# Editing a minibinder against a sigma-70 region 3 protein

The target, an RNA polymerase sigma-70 region 3 domain-containing protein from Ruminococcus (possibly one domain of it): MTTLGEDFGLTEYSDEFIKKIVSYRMNILKNSVPREYYTCEEIAEMENCSIDDVEKILAATAIMWTH

The starting 94-residue minibinder: SEPERIIDETEREYRRELREVANSPSPEARIRRGQLREIINLLEAGKRALREAEREPEDPASKRVLRILSRLASASPDEILVYILLAVSVAQNA

Binder helix 4 lies against a largely nonpolar site that includes target L4, F8, V22, M26, T61 and I63. Helix 3 meets the target's N-terminal end, and helix 2 reaches target L29 and S32. All structures and binding effects here are computed, not measured, and may be mistaken.

Each mutant is compared with the parent, the best design up to that point.

## I31A

Q: What follows from shortening binder I31, in helix 2, to alanine?

A: I31A is expected to enhance affinity greatly and becomes the parent. Isoleucine rests against target S32, whereas alanine meets target P34. In helix 4, binder Y83 gains a hydrogen bond to target K19, and binder V88 and S89 settle against target I63 and T61, respectively. The benefit may come from the binder seating differently.

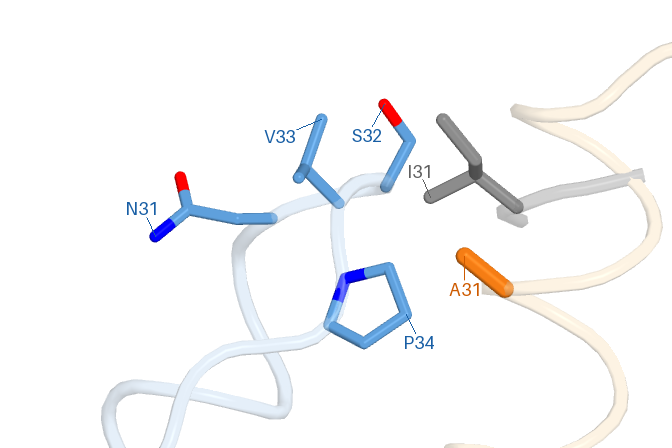
I31A beside target N31, S32, V33 and P34, with the old side chain gray, the new one orange and target residues blue. These views use one predicted model apiece and draw its polar contacts as dashes; the discussion ignores those that don't recur across predictions.

## L85Y

Q: How does tyrosine compare with leucine at binder position 85, in helix 4?

A: Predicted affinity rises with L85Y, which is carried forward. Both side chains contact target V22, R25, M26 and I63, so the broader ring may simply cover this patch more fully. Elsewhere, binder R67 loses its hydrogen bond to target T2.

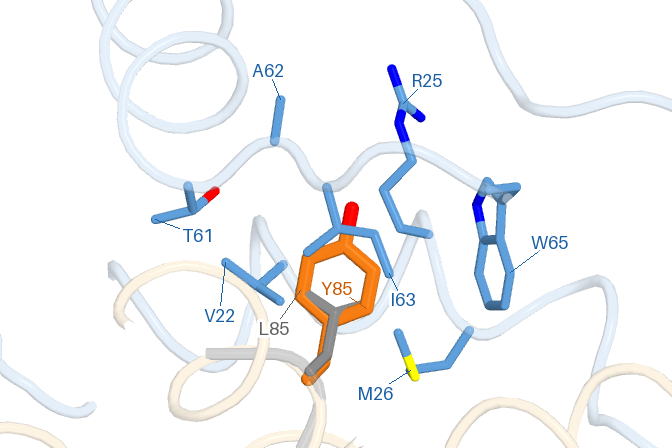
L85Y among target V22, R25, M26 and I63.

## R71Y and Q92E

Q: What happens when binder helix 3 takes R71Y and helix 4 takes Q92E?

A: The pair is expected to leave affinity about unchanged, so the parent stays. Binder R71 hydrogen-bonds to the backbone of target T2, touches target L4 and forms a salt bridge with target D15; tyrosine only grazes T2. Q92E keeps target I63 but trades M64, including a backbone hydrogen bond, for W65. New polar contacts from binder R64 and Y85 may offset the losses.

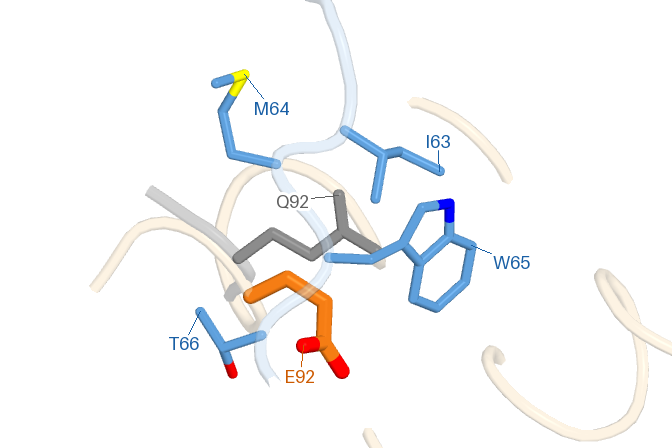
Q92E beside target I63, M64, W65 and T66.

## E2L

Q: Does replacing binder E2, in helix 1, with leucine matter?

A: E2L makes little difference to predicted affinity and is dropped. Neither the charged nor the nonpolar side chain holds a lasting contact with the target.

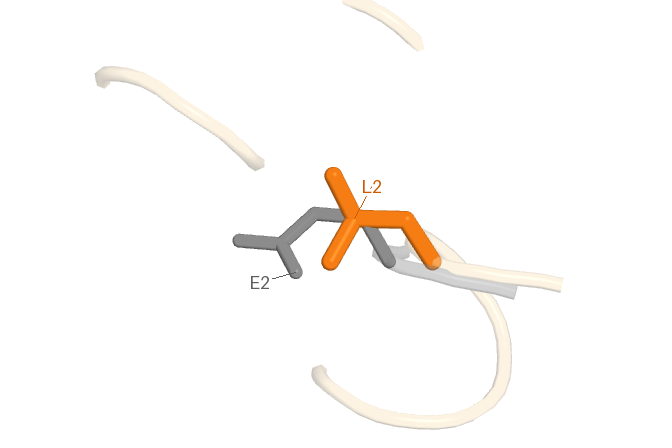
E2L, with no target residue near enough to draw.

## E38S

Q: What does serine do in place of binder E38, in helix 2?

A: Affinity is expected to hold steady with E38S, and the parent is retained. Glutamate leans on target L29, while serine just brushes target L29 and W65. The original contact seems to contribute little.

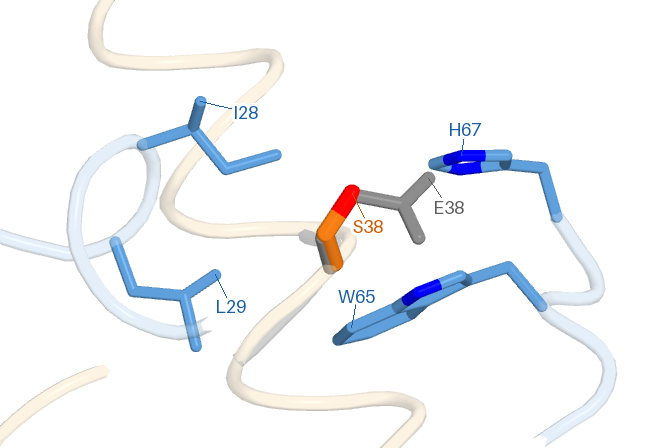
E38S near target I28, L29, W65 and H67.

## E44R

Q: What comes of reversing the charge at binder E44, in helix 2?

A: E44R leaves modelled affinity much the same and is not kept. Neither residue steadily engages the target, which probably explains why either charge is tolerated.

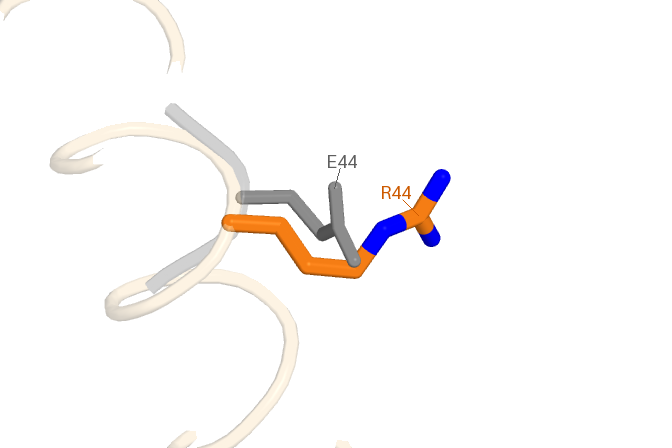
E44R, with no target residue within drawing range.

## E79H and Y85E

Q: How does a mutant with both E79H and Y85E in binder helix 4 fare?

A: These edits are expected to reduce affinity sharply and are discarded. Histidine gives up the salt bridge from binder E79 to target K19. Glutamate at 85 pairs with target R25 and still touches target M26 and I63, but loses V22. Binder L86 also loses target V22, and binder R71 its salt bridge. Placing a charge in a mostly nonpolar patch may be costly, though neither edit is tested alone.

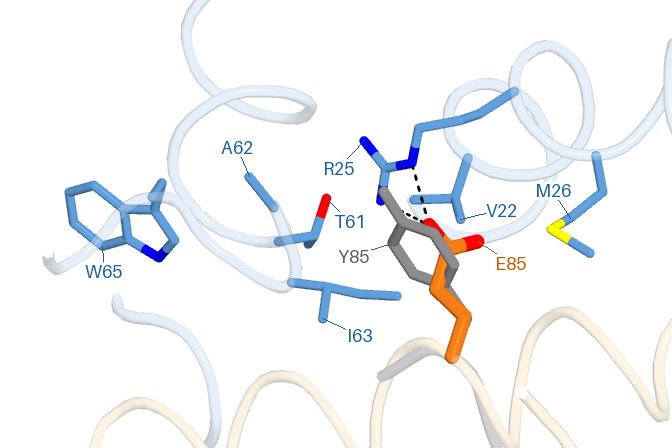
Y85E among target V22, R25, M26 and I63.

## I39M and I68H

Q: What results from combining I39M in binder helix 2 with I68H in helix 3?

A: Lower affinity is predicted for this mutant, so the parent stands. Methionine loses the contact of binder I39 with target L29. Histidine keeps the contact with target F8 and adds a hydrogen bond to target D7, while binder R71 parts from target L4 and D15. The new bond may not repay these losses, but the two edits' effects cannot be separated.

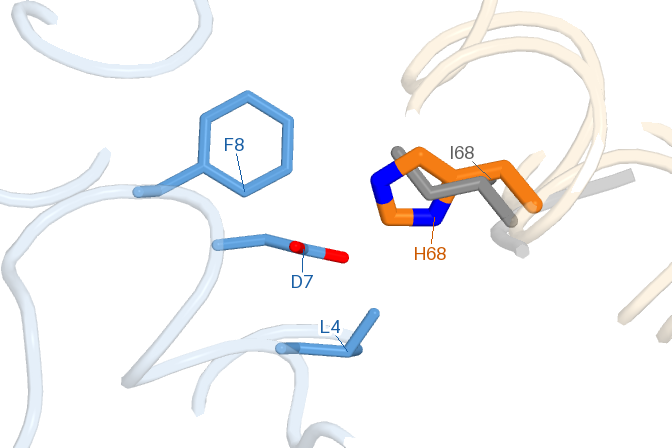
I68H beside target L4, D7 and F8.

## R32A

Q: What if binder R32, in helix 2, is cut back to alanine?

A: R32A is expected to have little effect on affinity and is set aside. Arginine's hydrogen bonds to the backbone of target L29 and K30 vanish, while binder Q35 gains contact with L29. Such bonds may be worth little when water can replace them.

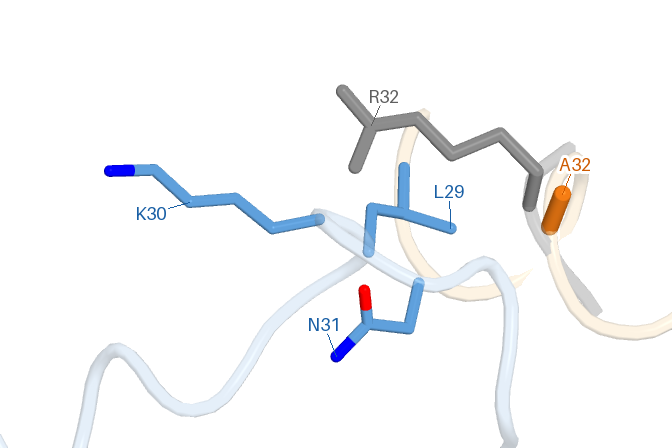
R32A near target L29, K30 and N31.

## A31I and Q92E

Q: How does the binder respond to restoring I31 in helix 2 together with Q92E in helix 4?

A: The combination is expected to enhance affinity and becomes the parent. Isoleucine now touches target P34, as alanine does, and position 92 again swaps target M64 for W65 while keeping I63. Binder Q35 gains contacts with target L29 and S32 and a hydrogen bond to the backbone of target V33, although binder Y85 loses target V22.

Neither edit can take sole credit. Removing and restoring I31 both accompany predicted gains, so its effect may depend on the surrounding sequence; the contacts do not resolve this.

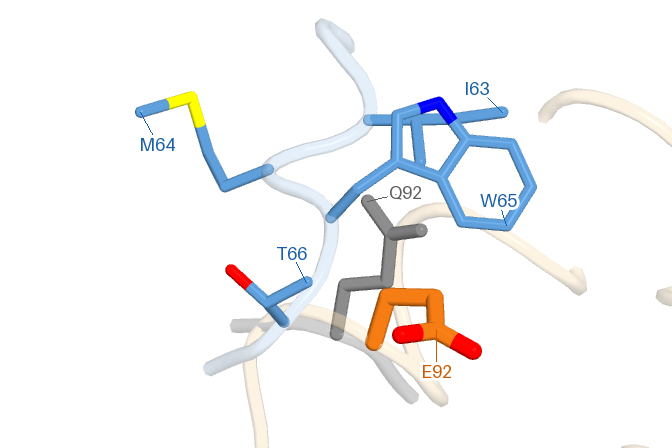
Q92E with target I63, M64, W65 and T66.

## R32E

Q: What does a negative charge do at binder position 32?

A: Computed affinity hardly moves with R32E, and the parent remains. Arginine's hydrogen bond to the backbone of target L29 gives way to glancing contact with target L29 and P34. Binder Q35 shifts a backbone hydrogen bond from target I28 to target R35, suggesting an adaptable edge of the interface.

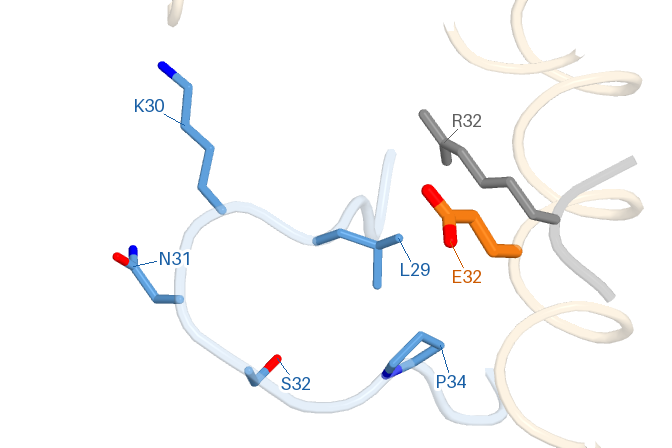
R32E near target L29, K30, S32 and P34.

## S89D

Q: What is the effect of aspartate at binder S89, in helix 4?

A: A large drop in affinity is expected from S89D, which is rejected. Serine hydrogen-bonds to the backbone of target T61 and A62 and sits against target I63; aspartate only contacts T61. Binder R32 and Q35 also lose hydrogen bonds. A carboxylate is larger than a hydroxyl, costly to bury and unable to donate a hydrogen bond, any of which could explain the result.

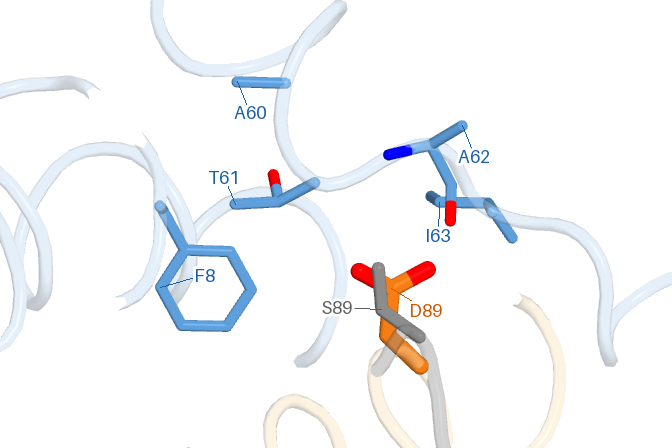
S89D beside target F8, T61, A62 and I63.

## Q35N

Q: What happens when binder Q35, in helix 2, is shortened to asparagine?

A: Q35N is expected to preserve affinity without improving it, so it is not adopted. The amide still bonds to the backbone of target I28 and touches target L29. It loses target S32 and bonds to target N31 instead of V33, apparently an even exchange.

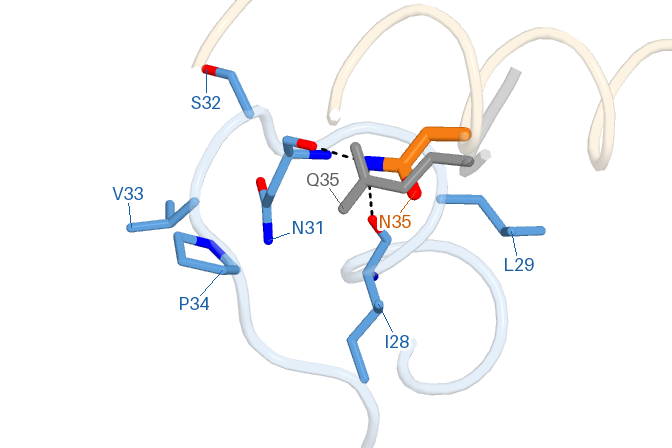
Q35N among target I28, L29, N31, S32 and V33.

## R32Q

Q: How does glutamine serve at binder position 32?

A: R32Q roughly matches the parent in predicted affinity and is left behind. The hydrogen bond to the backbone of target L29 is replaced by contact with target P34. With alanine, glutamate and glutamine all tolerated, arginine appears dispensable here.

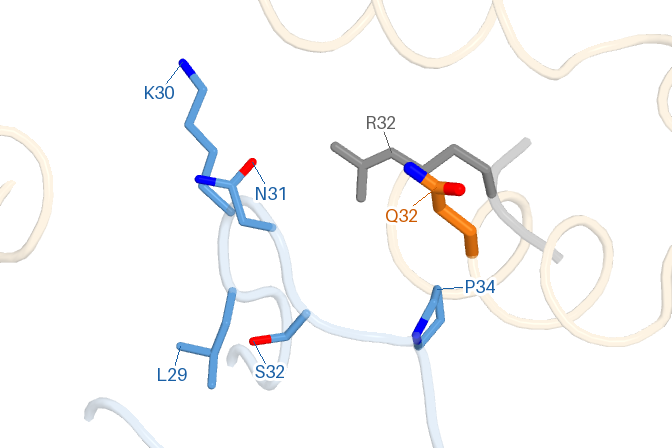
R32Q near target L29, K30, S32 and P34.

## R71S

Q: What follows when binder R71, in helix 3, becomes serine?

A: No appreciable change in affinity is expected from R71S, and the parent is kept. Serine loses all of arginine's contacts with target T2, L4 and D15, including the salt bridge. The contacts alone do not explain this tolerance, although solvent-exposed charge pairs often contribute little.

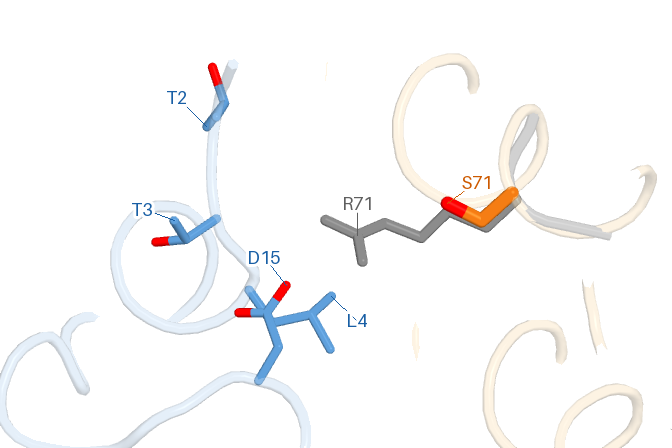
R71S near target T2, T3, L4 and D15.

## L86A

Q: How does alanine compare with binder L86, in helix 4?

A: L86A is expected to reduce affinity severely and is not carried forward. Leucine nestles among target L4, F8, V22 and T61. The mutant cannot be placed reliably on the target, so its contacts are unknown, but a methyl group probably leaves this hydrophobic pocket unfilled.

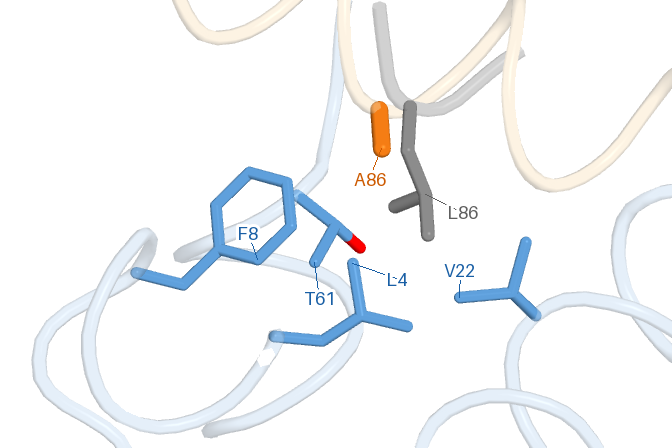
L86A with target L4, F8, V22 and T61.

## E38W

Q: What does tryptophan do at binder position 38, in helix 2?

A: Predicted affinity falls with E38W, leaving the parent in place. The ring exchanges target L29 for M26 and W65, and binder N41 and L42 also reach W65. Meanwhile, binder V88 loses target W65, and binder Q35 loses target S32 and its bond to target V33. Since serine is tolerated here, the likely trouble is bulk displacing existing contacts.

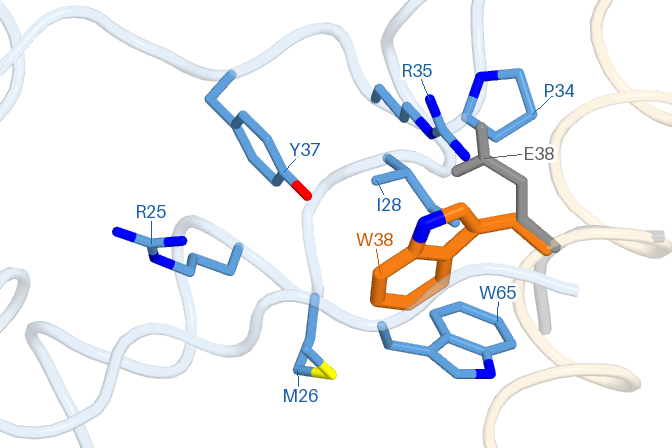
E38W near target R25, M26, I28 and W65.

## The final design

The best design overall: SEPERIIDETEREYRRELREVANSPSPEARIRRGQLREIINLLEAGKRALREAEREPEDPASKRVLRILSRLASASPDEILVYIYLAVSVAENA

It carries L85Y and Q92E, with position 31 back to isoleucine, and is expected to have much higher affinity than the starting design. Its interface is modelled with confidence.

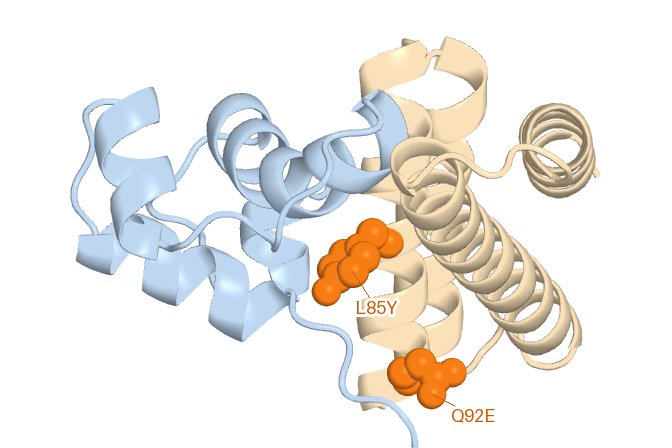
The final complex, with the target pale blue, the binder pale orange and side chains that differ from the start as orange spheres.

## What this target wants from a binder

The predictions favor an interface carried by binder helix 4. It calls for leucine at 86 to fill the pocket of target L4, F8, V22 and T61, and tyrosine at 85 across target R25, M26 and I63. At 89, a small, neutral hydrogen-bonding side chain such as serine suits the backbone of target T61 and A62. Binder E92, beside target I63 and W65, is favored in combination with binder I31.

Binder positions 2, 32, 35, 44 and 71 tolerate the substitutions tried. The predictions disfavor alanine at 86, aspartate at 89 and tryptophan at 38, as well as the pairs E79H with Y85E and I39M with I68H. Overall, they favor preserving the close fit of helix 4 over adding contacts around its edges.